Fitting a nanobody to a VapC45 PIN-like domain

A binder for a mixed surface has to cover greasy side chains without stranding the charges beside them away from water. This site on the VapC45 PIN-like domain-containing protein from Actinomycetota posed that problem, with valines, a proline and aromatic rings lying among acidic and basic residues.

The target sequence: MIFVDASVPRSVAAEIKKARSKTVWIGDVFPLDTKDTVWLAEAGRQGWLVITRDKKIRKRPGERRVITESGAGCFVLVYREDLKKSEIAEMILSFLEEMESLFERTPRPFIYTVTKNGDFKQYRL

The starting nanobody: QVQLVESGGGLVQAGGSLRLSCAASGSTEKFLREGWYRQAPGKQRELVAAIYLYGRIRYADSVKGRFTLSRDNAKNTVYLQMNSLKPEDTAVYYCNVFLFEDYWGQGTQVTVSS

Computed backbone of the complex, before any changes:
């Protein structure tokens, strides 16, 4: 299952769902006030492929600890420009096969950063 | 092919109680969200109560303390116990389940007379 957090627009998750039917946006399966540590713990336990724009999950101690302890696998989108929703969706869709390949073969926990040029870099936990 | 069968609606006096049931069939996968919505005449459909992943339950503010959502896993059935009913609760109540898309019941009328 692909899990898209609140940092990515719901309409972008809807575009991803057209290509991968087992895709959810956080608001579809959690109350909107759910803490990041709660859904990260579940993402790790269930083995969800997490897509987020929240670079800070790499550094915030509570979230980093939950990623490590739950075994979460996260892809963090890194770009500096203001991208339109369609451009964010195109970026994710362009690299989705590589995200899925890395998710299958990378021992969890992991965090990869993904640039709009398709550069994947594993963040040291 | 998810099918939802709703029951338990009807006419009741203010202060009374009703229990709605929604039996689900046609899915081998566990639903990711289940609940009840309602729509009064001339109004938009609104959330009444939902069970999210891991049993987290949310209620609309207008029904907190009066309505209780529960689930029977063996029967694949969701219940809405509605107590202390008010005329403002008059609406068509819809069962809803989510499994990568939303599935809706046909709706059941609840009418609360003053």
């Amino acid at each position: 299952m692909i899990f898209v957090d609140a940092s990515v627009p719901r309409s972008v998750a809807a575009e991803i769902k057209k290509a991968r039917s087992k895709t959810v946006w956080i608001g579809d399966v959690f109350p909107l006030d759910t803490k990041d540590t709660v859904w990260l713990a579940e993402a790790g336990r269930q083995g969800w492929l997490v897509i987020t724009r929240d670079k800070k999950i790499r550094k915030r101690p509570g979230e980093r600890r939950v990623i490590t302890e739950s075994g979460a696998g996260c892809f963090v989108l890194v770009y500096r420009e203001d991208l339109k929703k369609s451009e964010i969706a195109e970026m994710i869709l362009s690299f989705l096969e590589e995200m899925e390949s890395l998710f299958e073969r990378t021992p969890r926990p992991f965090i990869y950063t993904v640039t709009k040029n398709g550069d994947f870099k594993q963040y040291r936990l | 092919q998810v099918q939802l069968v709703e029951s338990g609606g009807g006419l009741v006096q203010a202060g009374g109680s009703l229990r709605l049931s929604c039996a689900a069939s046609g899915s081998t996968e566990k639903f990711l969200r289940e609940g009840w919505y309602r729509q009064a005449p001339g109004k938009q459909r609104e959330l009444v109560a939902a069970i999210y992943l891991y049993g987290r339950i949310r209620y609309a503010d207008s029904v907190k303390g009066r309505f209780t959502l529960s689930r029977d896993n063996a029967k694949n059935t969701v219940y809405l116990q509605m107590n202390s009913l008010k005329p403002e609760d008059t609406a068509v109540y819809y069962c809803n389940v989510f499994l990568f898309e939303d599935y809706w019941g046909q709706g059941t009328q609840v009418t609360v007379s003053s």

All structures and binding outcomes here came from a model that predicts structure, and none was measured in the lab. Residues are numbered sequentially along each chain, not by an antibody convention.

All three of the nanobody's binding loops, or CDRs, met the target. In CDR1, E29 formed a salt bridge with target K22, L32 touched target V29, and R33 reached target D28. In CDR2, Y52, L53, Y54 and R58 covered target V29, F30, P31 and their neighbours. In CDR3, F98 and F100 gathered around target V24. Each mutant was made from, and compared with, the working design, meaning the best so far.

The first mutation was R33Q, in CDR1, and computed binding went down sharply. The arginine had hydrogen-bonded to the backbone of target D28, and with glutamine the model could not place the nanobody reliably. Glutamine can donate hydrogen bonds too, but it may have lacked the necessary reach or charge.

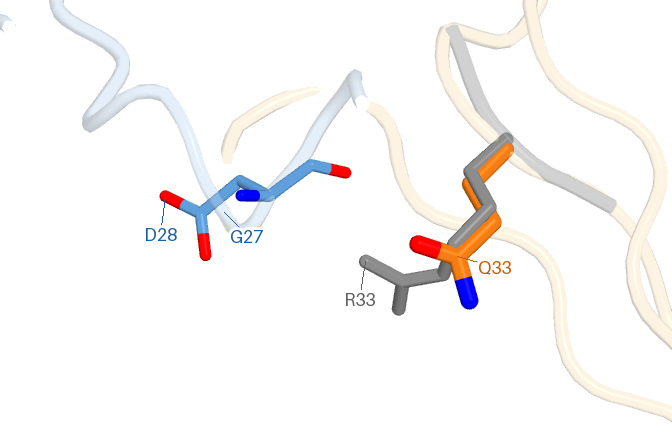
R33Q overlaid on the earlier design's pose, with the old side chain in gray, the new one in orange, and target G27 and D28 in blue. These views use one predicted model apiece and draw its polar contacts as dashes; the discussion ignores those that don't recur across predictions.

Y54L, in CDR2, was predicted to bind much more tightly. Tyrosine had rested against target E42, whereas leucine kept that contact and also met target F30. A compact hydrocarbon side chain probably fitted against the phenylalanine ring better than a long, polar-tipped aromatic. This mutant became the working design.

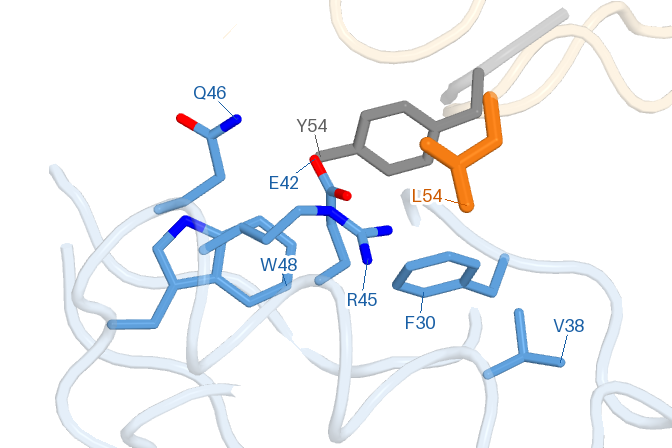
Y54L among target F30, V38, E42, R45 and W48.

Combining Y52P in CDR2 with F98Y in CDR3 sent computed binding far down. Y52 had lain across target V29, F30 and P31, and F98 against target V24, D28 and V29. No dependable complex emerged for the mutant. Proline could have distorted its loop, or the added hydroxyl could have been buried without a partner, but the effects could not be separated.

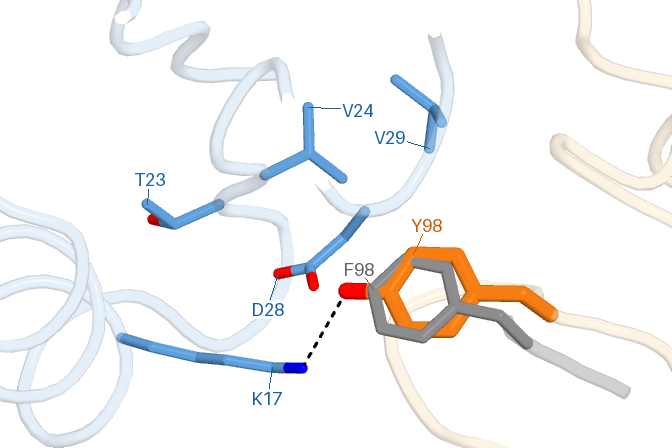
F98Y beside target K17, V24, D28 and V29.

With F100I, in CDR3, the nanobody was predicted to bind more weakly. The backbone hydrogen bond to target K17 and the contact with K22 survived, but isoleucine missed target M1 and V24. New contacts elsewhere, from binder L53 to target E42 and a salt bridge from binder R56 to target D33, apparently did not make up for the ring.

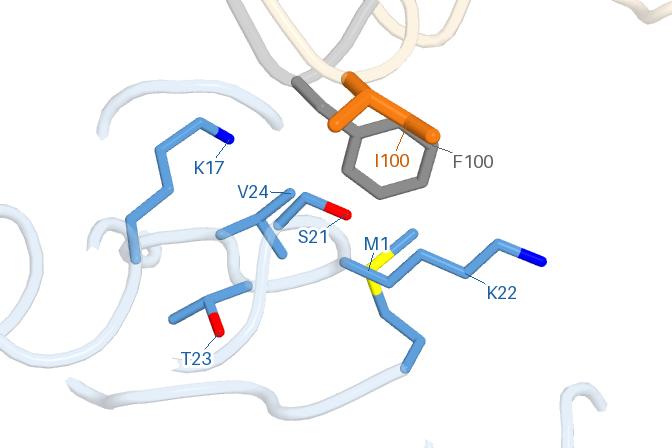
F100I with target M1, K17, K22 and V24.

Computed binding fell steeply for L32A with L54N. Alanine still touched target V29 and asparagine still touched target F30, but position 54 lost target E42, and neighbouring L53 came away from F30. Both mutations removed hydrophobic surface, a plausible cause that could not be assigned to either alone.

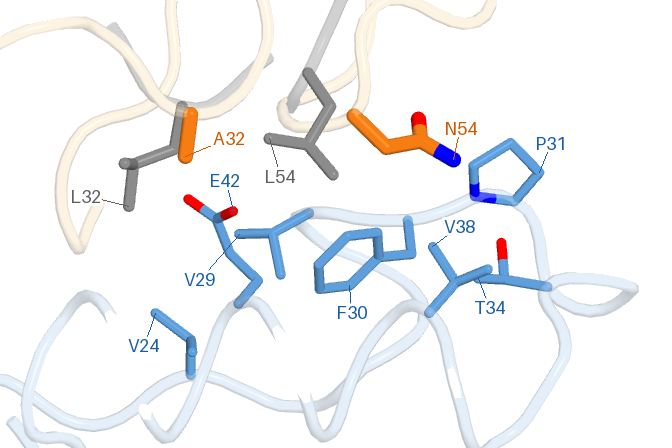
L32A and L54N with target V24, V29, F30 and E42.

The pair R33Y and F98L was predicted to bind far more weakly, and its position on the target was uncertain. It replaced both the arginine that bonded to target D28 and the ring that covered target V24 and V29. Either loss might have unsettled the interface.

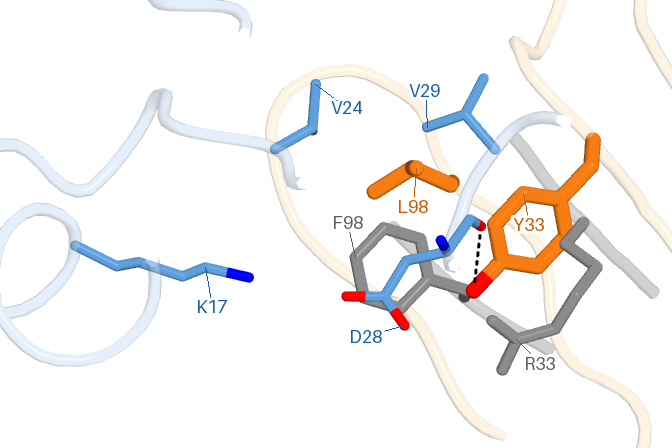
R33Y and F98L near target V24, D28 and V29.

Y52W enlarged an aromatic side chain in CDR2, and computed binding went down. Tryptophan lay against target V29, F30 and P31 just as tyrosine had, so the contacts did not explain the decline. The extra bulk found no new partner.

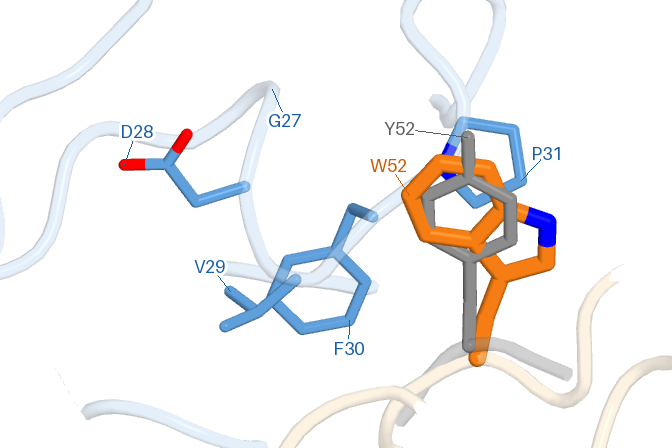
Y52W alongside target V29, F30 and P31.

R56H, also in CDR2, left computed binding essentially unchanged. Arginine had only grazed target P31, T34 and V38, while histidine settled against P31. This suggested that the arginine contributed little, and that a closer contact need not bring a gain. The working design kept R56.

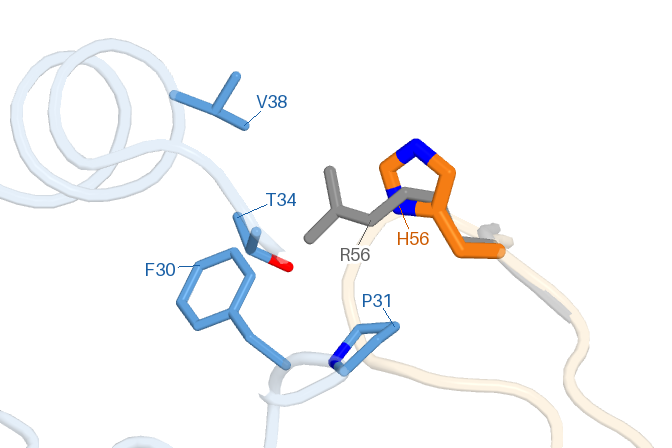
R56H near target P31, T34 and V38.

Y52A together with L54R was predicted to bind much more weakly, and the model found no convincing arrangement for it. Alanine removed the ring spanning target V29, F30 and P31, while arginine put a charge where leucine had met target F30 and E42. Arginine can pair with glutamate, but nothing here showed that it did.

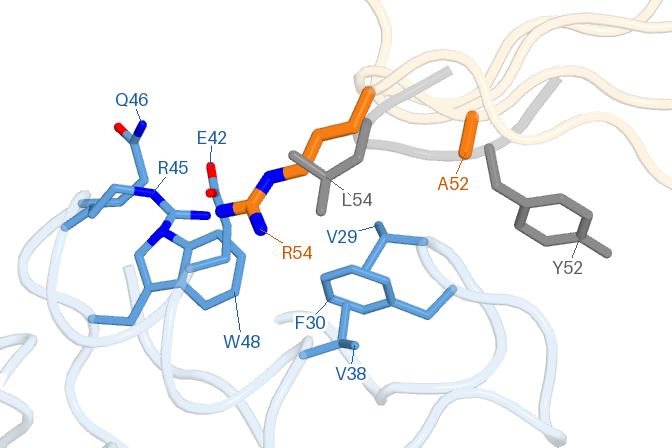
Y52A and L54R superimposed on the earlier design's pose, with target V29, F30, E42 and W48.

For R33Y with Y52L, computed binding dropped a long way. The mutant gave up the arginine that reached target D28 and the ring over target V29 to P31, and it could not be positioned with confidence. Since position 33 changed too, this did not show whether leucine alone could serve at 52.

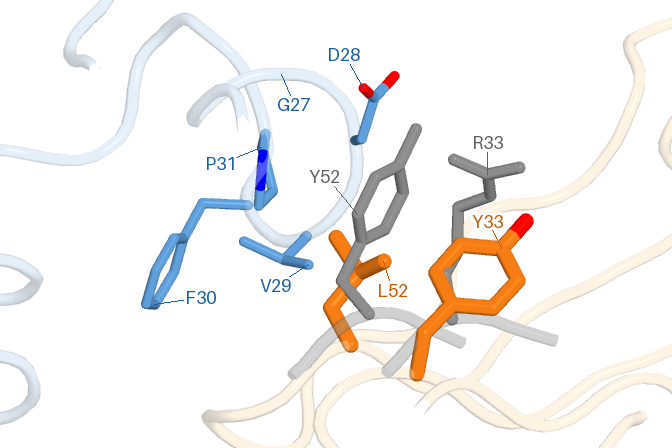
R33Y and Y52L with target D28, V29, F30 and P31.

The mutant carrying R33L and F100D was predicted to bind far more weakly, with no trustworthy structure to inspect. Leucine's side chain cannot hydrogen-bond to target D28, and aspartate brought a charge to the spot where phenylalanine had covered target M1 and V24. Both were plausibly costly.

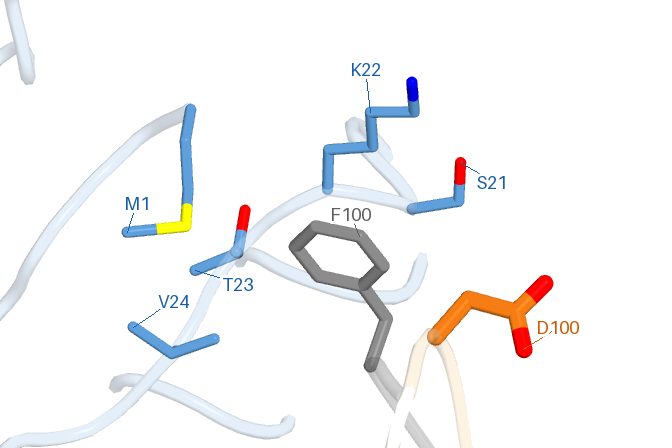
F100D overlaid on the earlier design's pose, with target M1, K22 and V24.

L53I and L54I swapped adjacent CDR2 leucines for their isomer, and computed binding went down. Position 54 still met target F30 and E42. Position 53 kept target F30 and W48 but lost both its packing and its backbone-to-backbone hydrogen bond with target V29. Isoleucine branches closer to the main chain, so either swap may have shifted the loop.

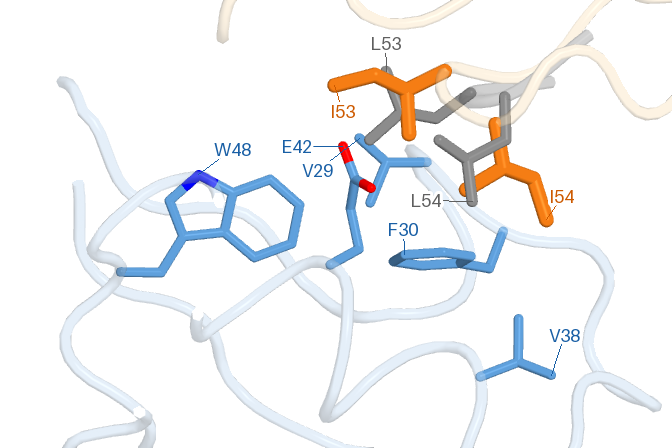
L53I and L54I among target V29, F30, E42 and W48.

R33L on its own lowered computed binding greatly. Leucine only brushed target D28, and the hydrogen bond was gone. The changes spread into CDR2, where L53 lost its backbone bond to target V29 and its contact with F30, and R58 left target P31, although binder R56 gained a salt bridge to target D33. The binder's R33 therefore seemed to help seat the neighbouring loop as well as its own.

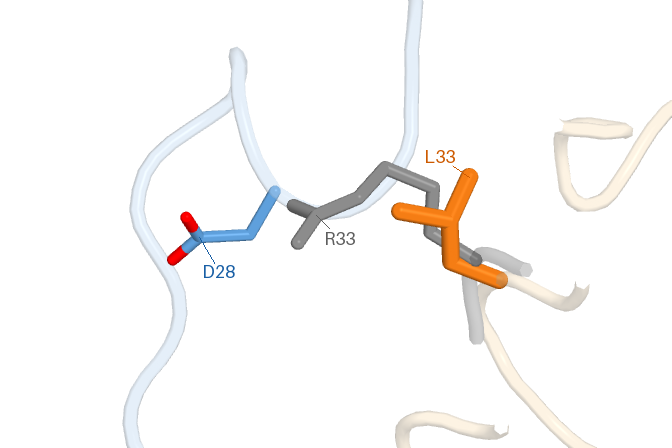
R33L next to target D28.

F98D was predicted to bind much more weakly. Phenylalanine had pressed against target V24, D28 and V29, while the aspartate version yielded no reliable complex. A small acid would cover the valines poorly and could be repelled by D28.

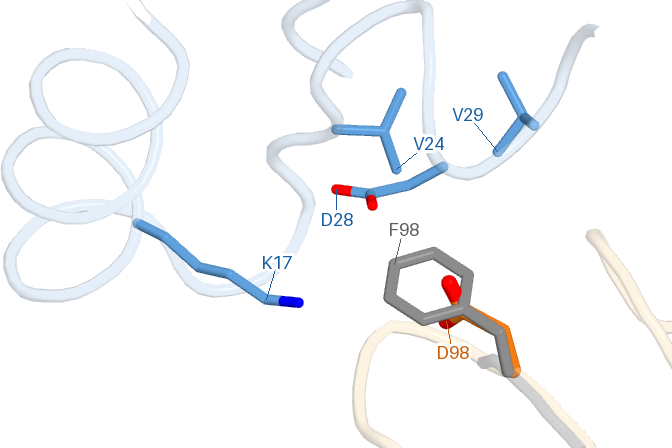
F98D with target K17, V24, D28 and V29.

Computed binding declined with F100L. Like isoleucine, leucine retained the backbone bond to target K17 and the contact with K22 but fell short of M1 and V24. Again binder L53 picked up target E42, and binder R56 paired with target D33. The matching results suggested that hydrophobicity alone was insufficient and that the ring's reach mattered.

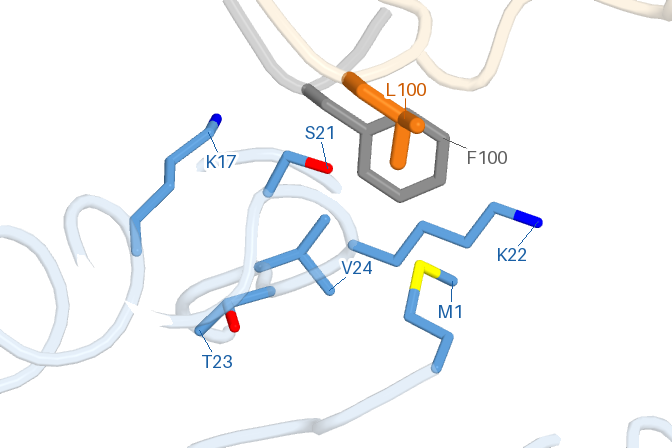
F100L beside target M1, K17, K22 and V24.

L32K in CDR1, paired with R56I in CDR2, was predicted to bind more tightly. Leucine had touched only target V29, whereas lysine also reached target M1 and V24. Its long hydrocarbon stem can lie along nonpolar groups while the charged tip stays in water. Isoleucine sat against target P31, which arginine had merely skimmed, though histidine had made that contact without benefit. Neither mutation was tested alone, so the credit belonged to the pair, and both joined Y54L in the working design.

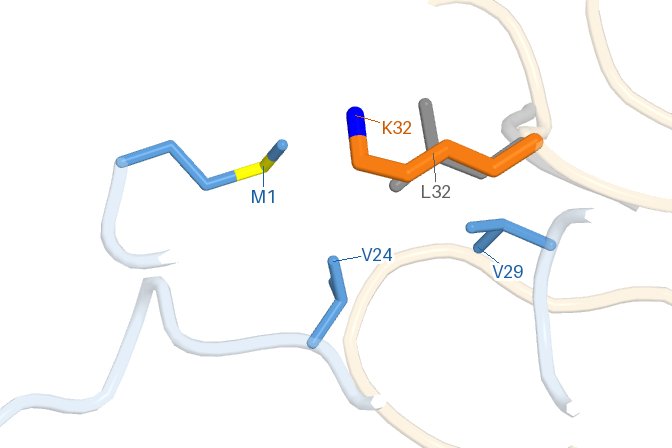
L32K with target M1, V24 and V29.

With L53I and R58H, computed binding went down. This time isoleucine kept the backbone bond to target V29 and the packing against V29, F30 and W48, and it added target E42. Histidine, however, lost arginine's salt bridge to target D33 and scarcely reached P31. The contacts pointed toward position 58, although this pair could not establish the cause.

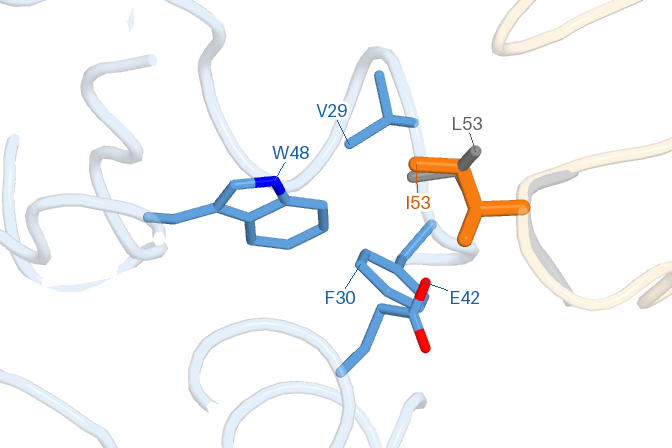
L53I among target V29, F30, E42 and W48.

The best design overall carried L32K, Y54L and R56I. It was predicted to bind much more tightly than the starting nanobody, and its interface was modelled with confidence.

Its sequence: QVQLVESGGGLVQAGGSLRLSCAASGSTEKFKREGWYRQAPGKQRELVAAIYLLGIIRYADSVKGRFTLSRDNAKNTVYLQMNSLKPEDTAVYYCNVFLFEDYWGQGTQVTVSS

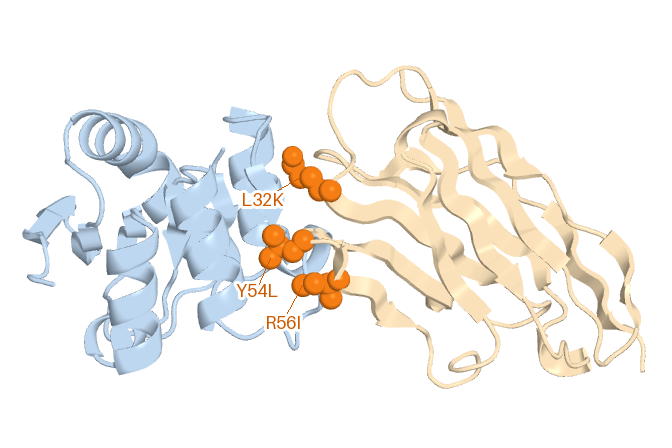
The whole final complex, with the target in pale blue, the nanobody in pale orange, and the side chains changed from the start as orange spheres.

Taken together, the predictions favored a binder that covered the target's V24, V29, F30 and P31 with nonpolar surface and secured it with polar contacts. Aromatic rings suited binder positions 52, 98 and 100, with tyrosine preferred over tryptophan at 52 and phenylalanine over leucine or isoleucine at 100. Leucine suited 53, whose backbone bonded to target V29, and 54, beside target F30. Lysine at 32 and isoleucine at 56 were favored as a pair. Among the polar contacts, binder R33 to the backbone of target D28 had the clearest support. The salt bridge from binder R58 to target D33 looked worth keeping, while that from binder E29 to target K22 went untested.

The predictions argued against replacing the binder's R33, trimming the ring at 100, or placing an acid at 98. More tentatively, because the evidence came from paired mutations, they also disfavored polar or charged side chains at 54 and the loss of the ring at 52.